A minibinder for a Bifidobacterium MmcQ/YjbR family DNA-binding protein

Target, the MmcQ/YjbR family protein: MTTMSDTSATMYDQANDYISERYGVQPEHLWQEYPEYDVFRHPSRDGKGKWFAFLANAAYEQIGEKANNPNEETFVAVVKVDPELINELSTQPGYARGYHMNKEHWLTVLLDGSVSFTDVCKHIDSSLQLTSD

Starting binder: SPEAKKAVKKFVKKVLKMVKEDPDEAAVMLHILLPDIDPDEHLKKISKMSEKEAEKLVMKYAKIMGVPKFMMLLQ

Predicted starting complex, target first:
Amino acid sequence: MTTMSDTSATMYDQANDYISERYGVQPEHLWQEYPEYDVFRHPSRDGKGKWFAFLANAAYEQIGEKANNPNEETFVAVVKVDPELINELSTQPGYARGYHMNKEHWLTVLLDGSVSFTDVCKHIDSSLQLTSD
Amino acid sequence: SPEAKKAVKKFVKKVLKMVKEDPDEAAVMLHILLPDIDPDEHLKKISKMSEKEAEKLVMKYAKIMGVPKFMMLLQ
């Protein structure tokens, strides 16, 4: 049985709303079995814009974080980050290397309250800029 | 099983096309199948494989995951 904190569920909803409202994009659900995997792309006429944010649920153990319970999960935001910052940030509380994605360019931000929502939003904004052509 | 082999062939064709067209989606899909393997390493290896080589690899992973679970993942 998986467990998910109320804080994490709230931050996941907040992140979804932030991206949708600020950038006018809707999440894509690319995998039927993972309905809470939200992919956000740059707007484009052909629907093939670059990814700039990926919201997912993950067990702490799957993202290399210490868990008190083996079934403990959190929502995460996976965003592109300046490669020069990856090594520094990925070792700080609330951050891990990219989940499912390239670990040299993508960072996992835990949506469990360990990173302020303001900082989550800053990371999303920076990712949008870094993934701009 | 014949059903699993058919599913693996379909998945491999989809993934090989996806690696070229949307590598981020391919990385996530491959990592869902094999969470213990680095997505970057996976993408590099599979992009250099023939269809038959990729089919053998994916069939190996489907057997480890369990064929029924693998079939559900492809839905």
């Amino acid at each position: 049985m998986t467990t998910m904190s109320d804080t994490s569920a709230t931050m996941y909803d907040q992140a979804n709303d932030y991206i949708s409202e600020r950038y006018g994009v809707q999440p894509e659900h690319l995998w039927q079995e993972y309905p809470e995997y939200d992919v956000f792309r740059h707007p484009s006429r052909d629907g093939k814009g670059k990814w700039f944010a990926f919201l997912a649920n993950a067990a702490y153990e799957q993202i290399g974080e210490k868990a008190n319970n083996p079934n403990e999960e959190t929502f995460v935001a996976v965003v592109k980050v300046d490669p020069e910052l990856i090594n520094e940030l990925s070792t700080q509380p609330g951050y891990a290397r990219g989940y499912h994605m390239n670990k040299e360019h993508w960072l996992t931000v835990l949506l469990d309250g360990s990173v302020s929502f303001t900082d989550v939003c800053k990371h999303i904004d920076s990712s949008l800029q870094l993934t701009s052509d | 099983s014949p059903e699993a082999k058919k599913a693996v062939k379909k998945f491999v064709k989809k993934v090989l096309k996806m690696v070229k067209e949307d590598p981020d989606e391919a990385a996530v899909m491959l990592h869902i199948l094999l969470p213990d393997i680095d997505p970057d390493e996976h993408l590099k290896k599979i992009s250099k494989m023939s269809e038959k080589e990729a089919e053998k690899l994916v069939m190996k992973y489907a057997k480890i995951m369990g064929v029924p679970k693998f079939m559900m993942l492809l839905q």

Nothing here is measured in a laboratory; every structure and every effect on binding is a computed prediction.

The first step changes the starting binder, the initial parent sequence, by His31Glu, Ile32Trp and Pro39Tyr. Binder His31 hydrogen-bonds to target His100, which Pro39 also touches, while Ile32 rests against target Trp31, Tyr34 and Tyr37. In which direction do these changes push binding?

Prediction: Downward. The variant has no reliable docking position, and the parent sequence stays. Disturbing both partners of target His100 while enlarging position 32 may spoil the fit.

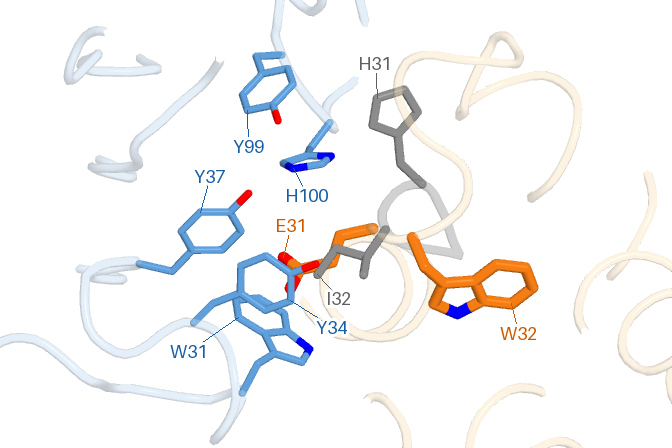
His31Glu and Ile32Trp overlaid on the parent pose near target Trp31, Tyr34, Tyr37 and His100, with old side chains gray, new ones orange and target residues blue. Throughout, dashed lines are the polar contacts of just the one model drawn; only those that persist from model to model count as bonds in the text.

Next come Val19Phe, Asp24Ser and Ile32Ser. Binder Val19 has no consistent target contact, Asp24 lies against target Trp51 and Met101, and Ile32 meets the aromatic patch around target Tyr34. What do the changes do to binding?

Prediction: They impair it severely, leaving the binder's placement uncertain. The small serines plausibly cover too little of this nonpolar surface.

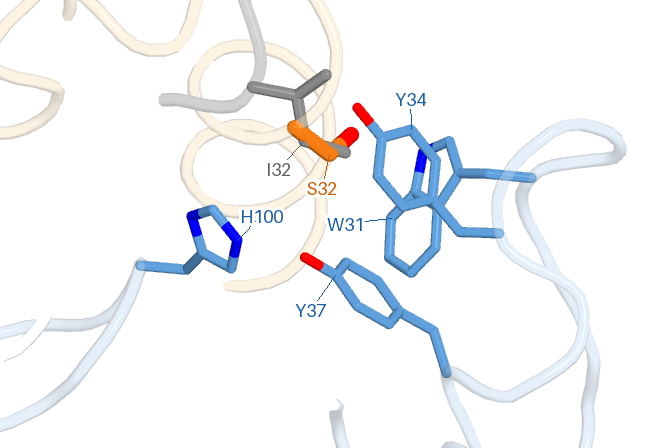
Ile32Ser overlaid on the parent pose beside target Trp31, Tyr34 and Tyr37.

Binder Pro39 leans on target His100, and binder Met72 only grazes target Glu33. Pro39Ser with Met72Tyr: keep or toss?

Prediction: Toss; binding worsens, and no dependable complex emerges. Losing proline's rigid ring may matter, but the tyrosine could also be responsible.

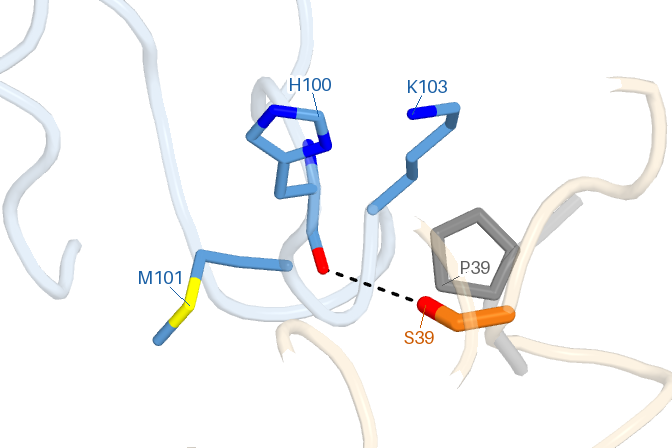
Pro39Ser near target His100, Met101 and Lys103.

In the binder's second helix, Glu25 touches target Leu30 and Trp51, His31 bonds to target His100, and Ile32 covers the aromatic patch. Do Glu25Ser, His31Phe and Ile32Met help or hurt?

Prediction: They hurt. The new contacts are unresolved, though phenylalanine's inability to supply histidine's hydrogen bond may be part of the cost.

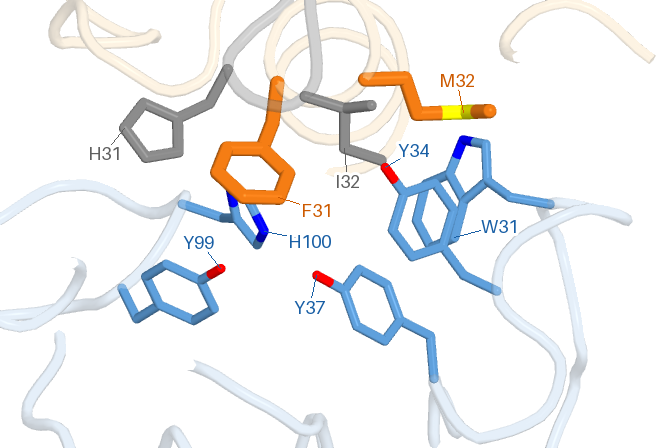
Ile32Met and His31Phe overlaid on the parent pose near target Trp31, Tyr34 and His100.

Binder Asp40 hydrogen-bonds to target Asn102 and the backbone of target Lys103, while binder Leu73 brushes target Glu33 and Tyr34. Is the Asp40Phe, Leu73Val variant an improvement on the parent sequence?

Prediction: No, a step backward, with no clear binding arrangement. A phenyl ring probably suits this polar target loop poorly, since it cannot replace aspartate's hydrogen bonds.

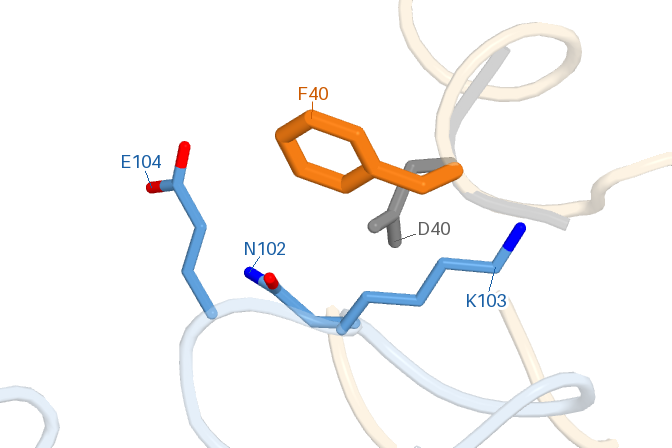
Asp40Phe beside target Asn102, Lys103 and Glu104.

Binder Ala27 just reaches target His100, and its neighbor Val28 nestles among target Trp31, Trp51, Phe54 and His100. Do Ala27Thr and Val28Ile make a weaker binder?

Prediction: Yes, weaker, and its position is unsettled. Isoleucine's extra carbon may fit awkwardly among the rings, or threonine, which branches close to the backbone, may strain the helix.

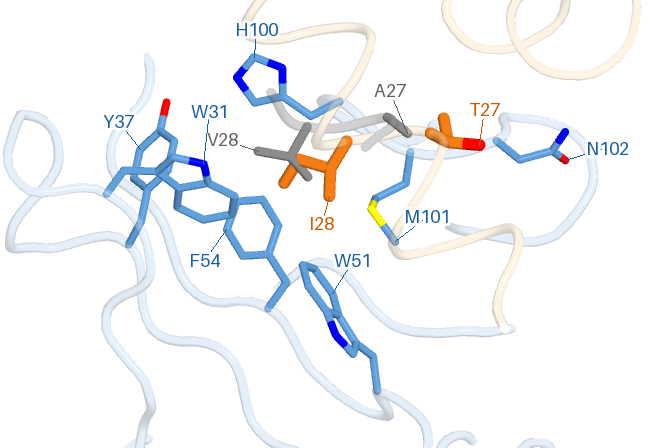
Val28Ile and Ala27Thr with target Trp31, Trp51, Phe54 and His100.

Binder Glu25 lies across target Leu30 and Trp51, and Ala27 sits at the edge of target His100. In which direction do Glu25Tyr and Ala27Asn push binding?

Prediction: Upward, and this variant becomes the parent sequence. Tyr25 keeps the old contacts and adds target Trp31, while Asn27 lightly touches target His100 and Asn102. Elsewhere, binder Ile64 gains packing against target Trp31 and backbone hydrogen bonds with target Gln32 and Glu33. Binder Pro39 leaves target His100, and Asp40 loses its packing against target Asn102 and its bond to target Lys103. Tyrosine likely suits the nonpolar surface better than charged glutamate, although its effect cannot be separated from that of Asn27.

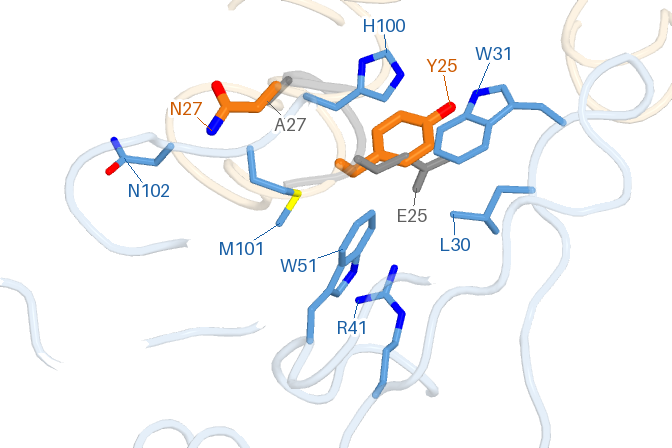
Glu25Tyr and Ala27Asn with target Leu30, Trp31, Trp51, His100 and Asn102.

Binder Tyr25 now covers target Leu30, Trp31 and Trp51, His31 holds target His100, and Ile32 touches target Trp31 and Tyr34. What do Tyr25Asp, His31Pro and Ile32Ala do to binding?

Prediction: They impair it greatly, and no trustworthy complex forms. The shorter side chains probably give up nonpolar contact, while proline may distort the helix.

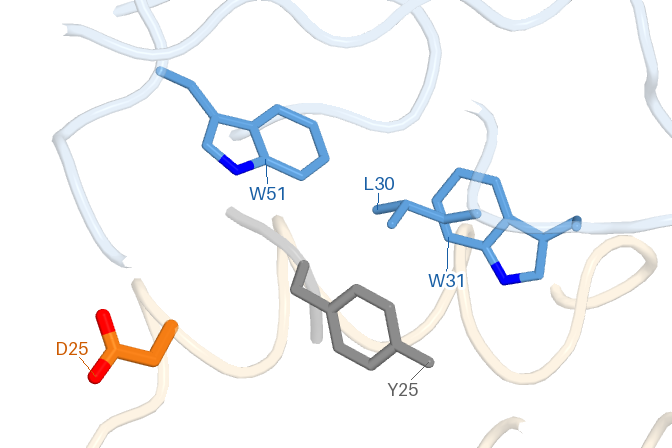
Tyr25Asp overlaid on the parent pose beside target Leu30, Trp31 and Trp51.

Binder Asn27 skims target His100 and Asn102, and binder Lys69 hydrogen-bonds to the backbone of target His29. Asn27Tyr with Lys69Phe: keep or toss?

Prediction: Toss; binding worsens sharply. Docking is uncertain, but tyrosine may crowd the target loop, and phenylalanine lacks lysine's hydrogen-bonding amino group.

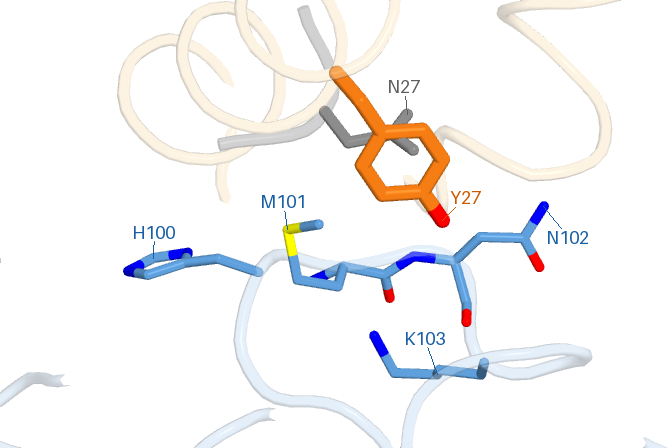
Asn27Tyr near target His100, Met101 and Asn102.

Binder Val28 occupies the target's aromatic cluster, with Ile32 a helical turn away against target Trp31 and Tyr34. Do Val28Met and Ile32Trp help or hurt?

Prediction: They hurt badly, and the binder cannot be placed reliably. Both replacements are hydrophobic, so excess bulk or unsuitable shape is the likelier problem.

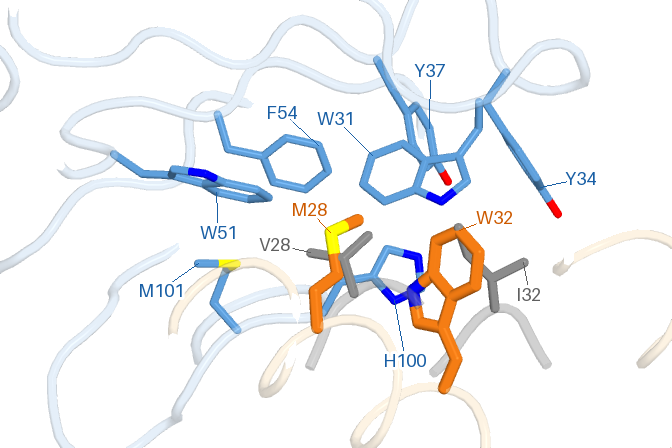
Val28Met and Ile32Trp among target Trp31, Tyr34, Trp51 and Phe54.

Binder Tyr25 and Ile32 both touch target Trp31, along with neighboring nonpolar residues. Is the Tyr25Ile, Ile32Met variant an improvement on the parent sequence?

Prediction: No, a long step backward, with the contacts left undefined. Nonpolar character alone seems insufficient; the broad ring at 25, the branched shape at 32, or both may matter.

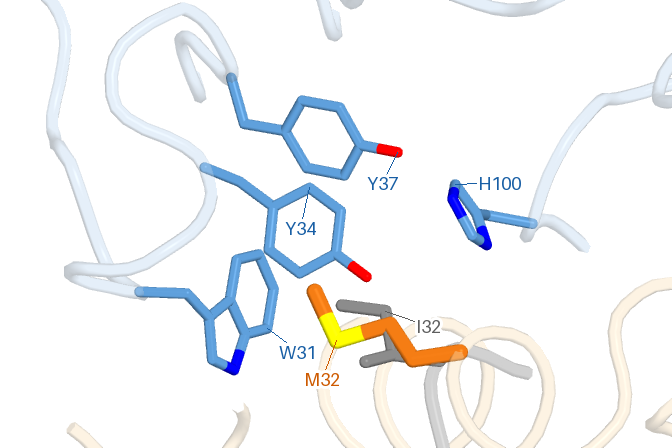
Ile32Met beside target Trp31, Tyr34 and Tyr37.

Binder Asp24 rests on target Trp51 and Met101, and Lys69 bonds to the backbone of target His29. Do Asp24Val and Lys69Phe make a weaker binder?

Prediction: Yes, much weaker, with no convincing bound arrangement. Both changes remove charged groups capable of hydrogen bonding, and either loss could be costly.

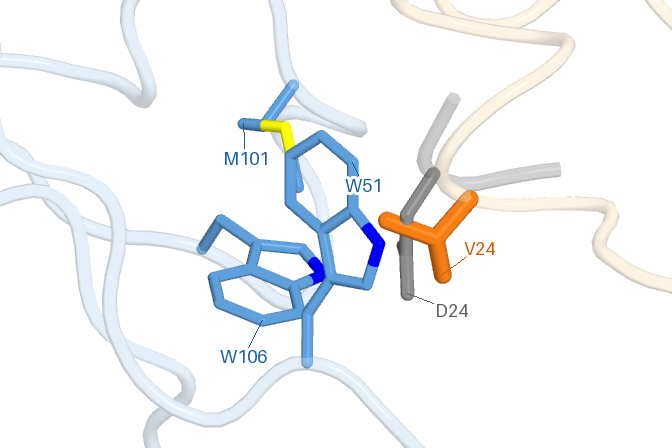
Asp24Val beside target Trp51, Met101 and Trp106.

Binder Val28 contacts target Trp31, Trp51, Phe54 and His100, and binder His31 both presses against and hydrogen-bonds to that His100. In which direction do Val28Phe and His31Ser push binding?

Prediction: Downward. Phe28 adds target Tyr37 to valine's contacts, and Ser31 preserves both interactions with target His100, but the binder shifts. Its Ile32 gains target His100 and its Asp40 engages target Asn102, while Ile64 loses its packing against target Trp31 and its backbone bonds. The larger ring may displace the binder, so touching more residues need not mean a better fit.

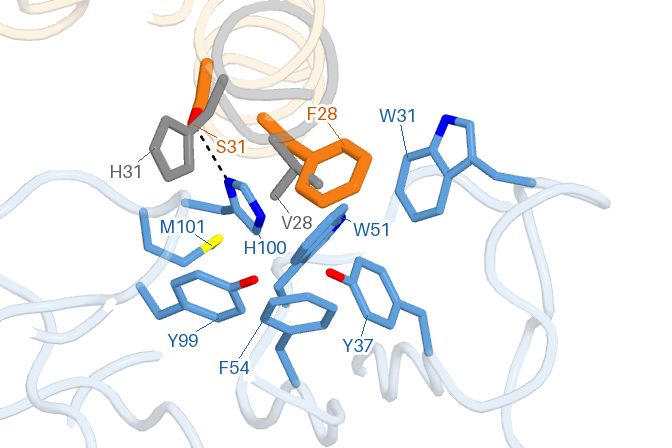
Val28Phe and His31Ser with target Trp31, Tyr37, Trp51, Phe54 and His100.

In the parent sequence, His31 pairs with target His100, while Ile64 touches target Trp31, Glu33 and Tyr34 and makes backbone bonds with target Gln32 and Glu33. What do His31Tyr and Ile64Tyr do to binding?

Prediction: They impair it heavily, and the docking becomes unreliable. Tyrosine may be too large at one or both sites.

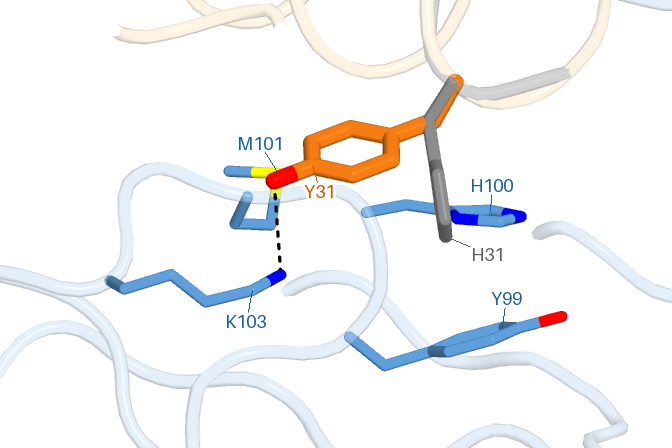
His31Tyr near target Tyr99, His100 and Met101.

Binder Leu34 and Asp36 lie in a loop and His42 in the third helix, none in lasting contact with the target. Leu34Phe, Asp36Thr and His42Thr: keep or toss?

Prediction: Keep; binding improves, giving a new parent sequence. The new residues also make no lasting target contact. Binder Asp22 gains a hydrogen bond to target Trp51 and Asp40 settles against target Asn102, while Ile64 gives up target Trp31 and its backbone bonds. An indirect effect on the binder's shape is possible, but the contacts do not establish a cause.

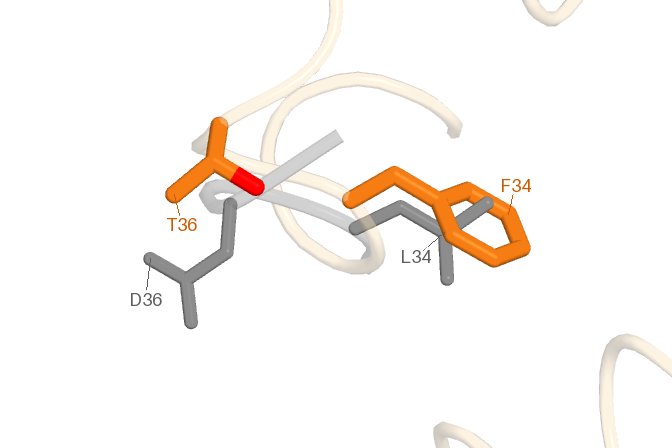
Leu34Phe and Asp36Thr, with no target residue near enough to draw.

In this parent sequence, neither Val19 in the first helix nor Ile64 in the fourth touches the target consistently. Do Val19Leu and Ile64Lys help or hurt?

Prediction: They help greatly, and both are kept. Neither new residue has a stable target partner, so direct contacts do not explain the gain. Leucine and lysine both favor helices and might steady the fold.

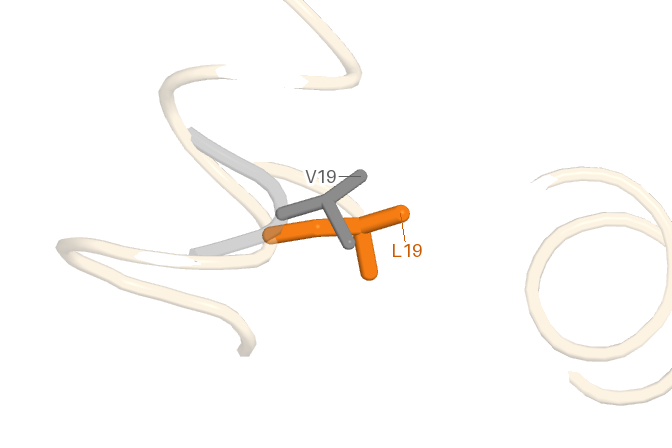
Val19Leu, with no target residue near enough to draw.

The best design carries Val19Leu, Glu25Tyr, Ala27Asn, Leu34Phe, Asp36Thr, His42Thr and Ile64Lys. Its interface is modelled with confidence, and it is predicted to bind far better than the starting binder.

Final sequence: SPEAKKAVKKFVKKVLKMLKEDPDYANVMLHILFPTIDPDETLKKISKMSEKEAEKLVMKYAKKMGVPKFMMLLQ

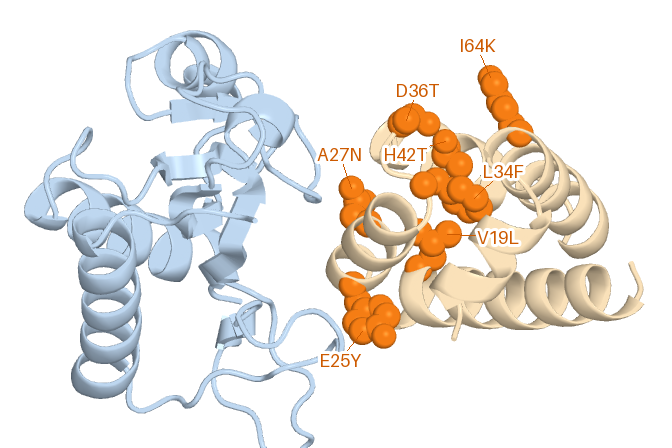
The whole final complex, with the target pale blue, the binder pale orange and side chains that differ from the start as orange spheres.

The predictions favor a binder that lays its second helix across the target's aromatic surface. They prefer an aromatic Tyr25 over target Leu30, Trp31 and Trp51, a compact Val28 among target Trp31, Trp51, Phe54 and His100, and a branched Ile32 against target Trp31, Tyr34 and Tyr37. Binder His31 supplies a hydrogen bond to target His100, and a modestly sized Asn27 rests on target Met101.

Around that center, the predictions favor acidic side chains. Binder Glu21 and Asp22 form salt bridges with target Lys48 and Arg41 respectively, and binder Asp38 and Asp40 both pair with target Lys103. Hydrogen bonds join binder Asp22, Asp24 and Asp40 to target Trp51, Trp106 and Asn102 in turn. Changes away from the interface can also improve predicted binding.

The predictions disfavor variants that enlarge binder Val28, replace His31 or Ile32, remove the ring of Tyr25, or put nonpolar side chains in place of Asp24, Asp40 or Lys69. Because every step combines changes, each preference at a single position remains an inference.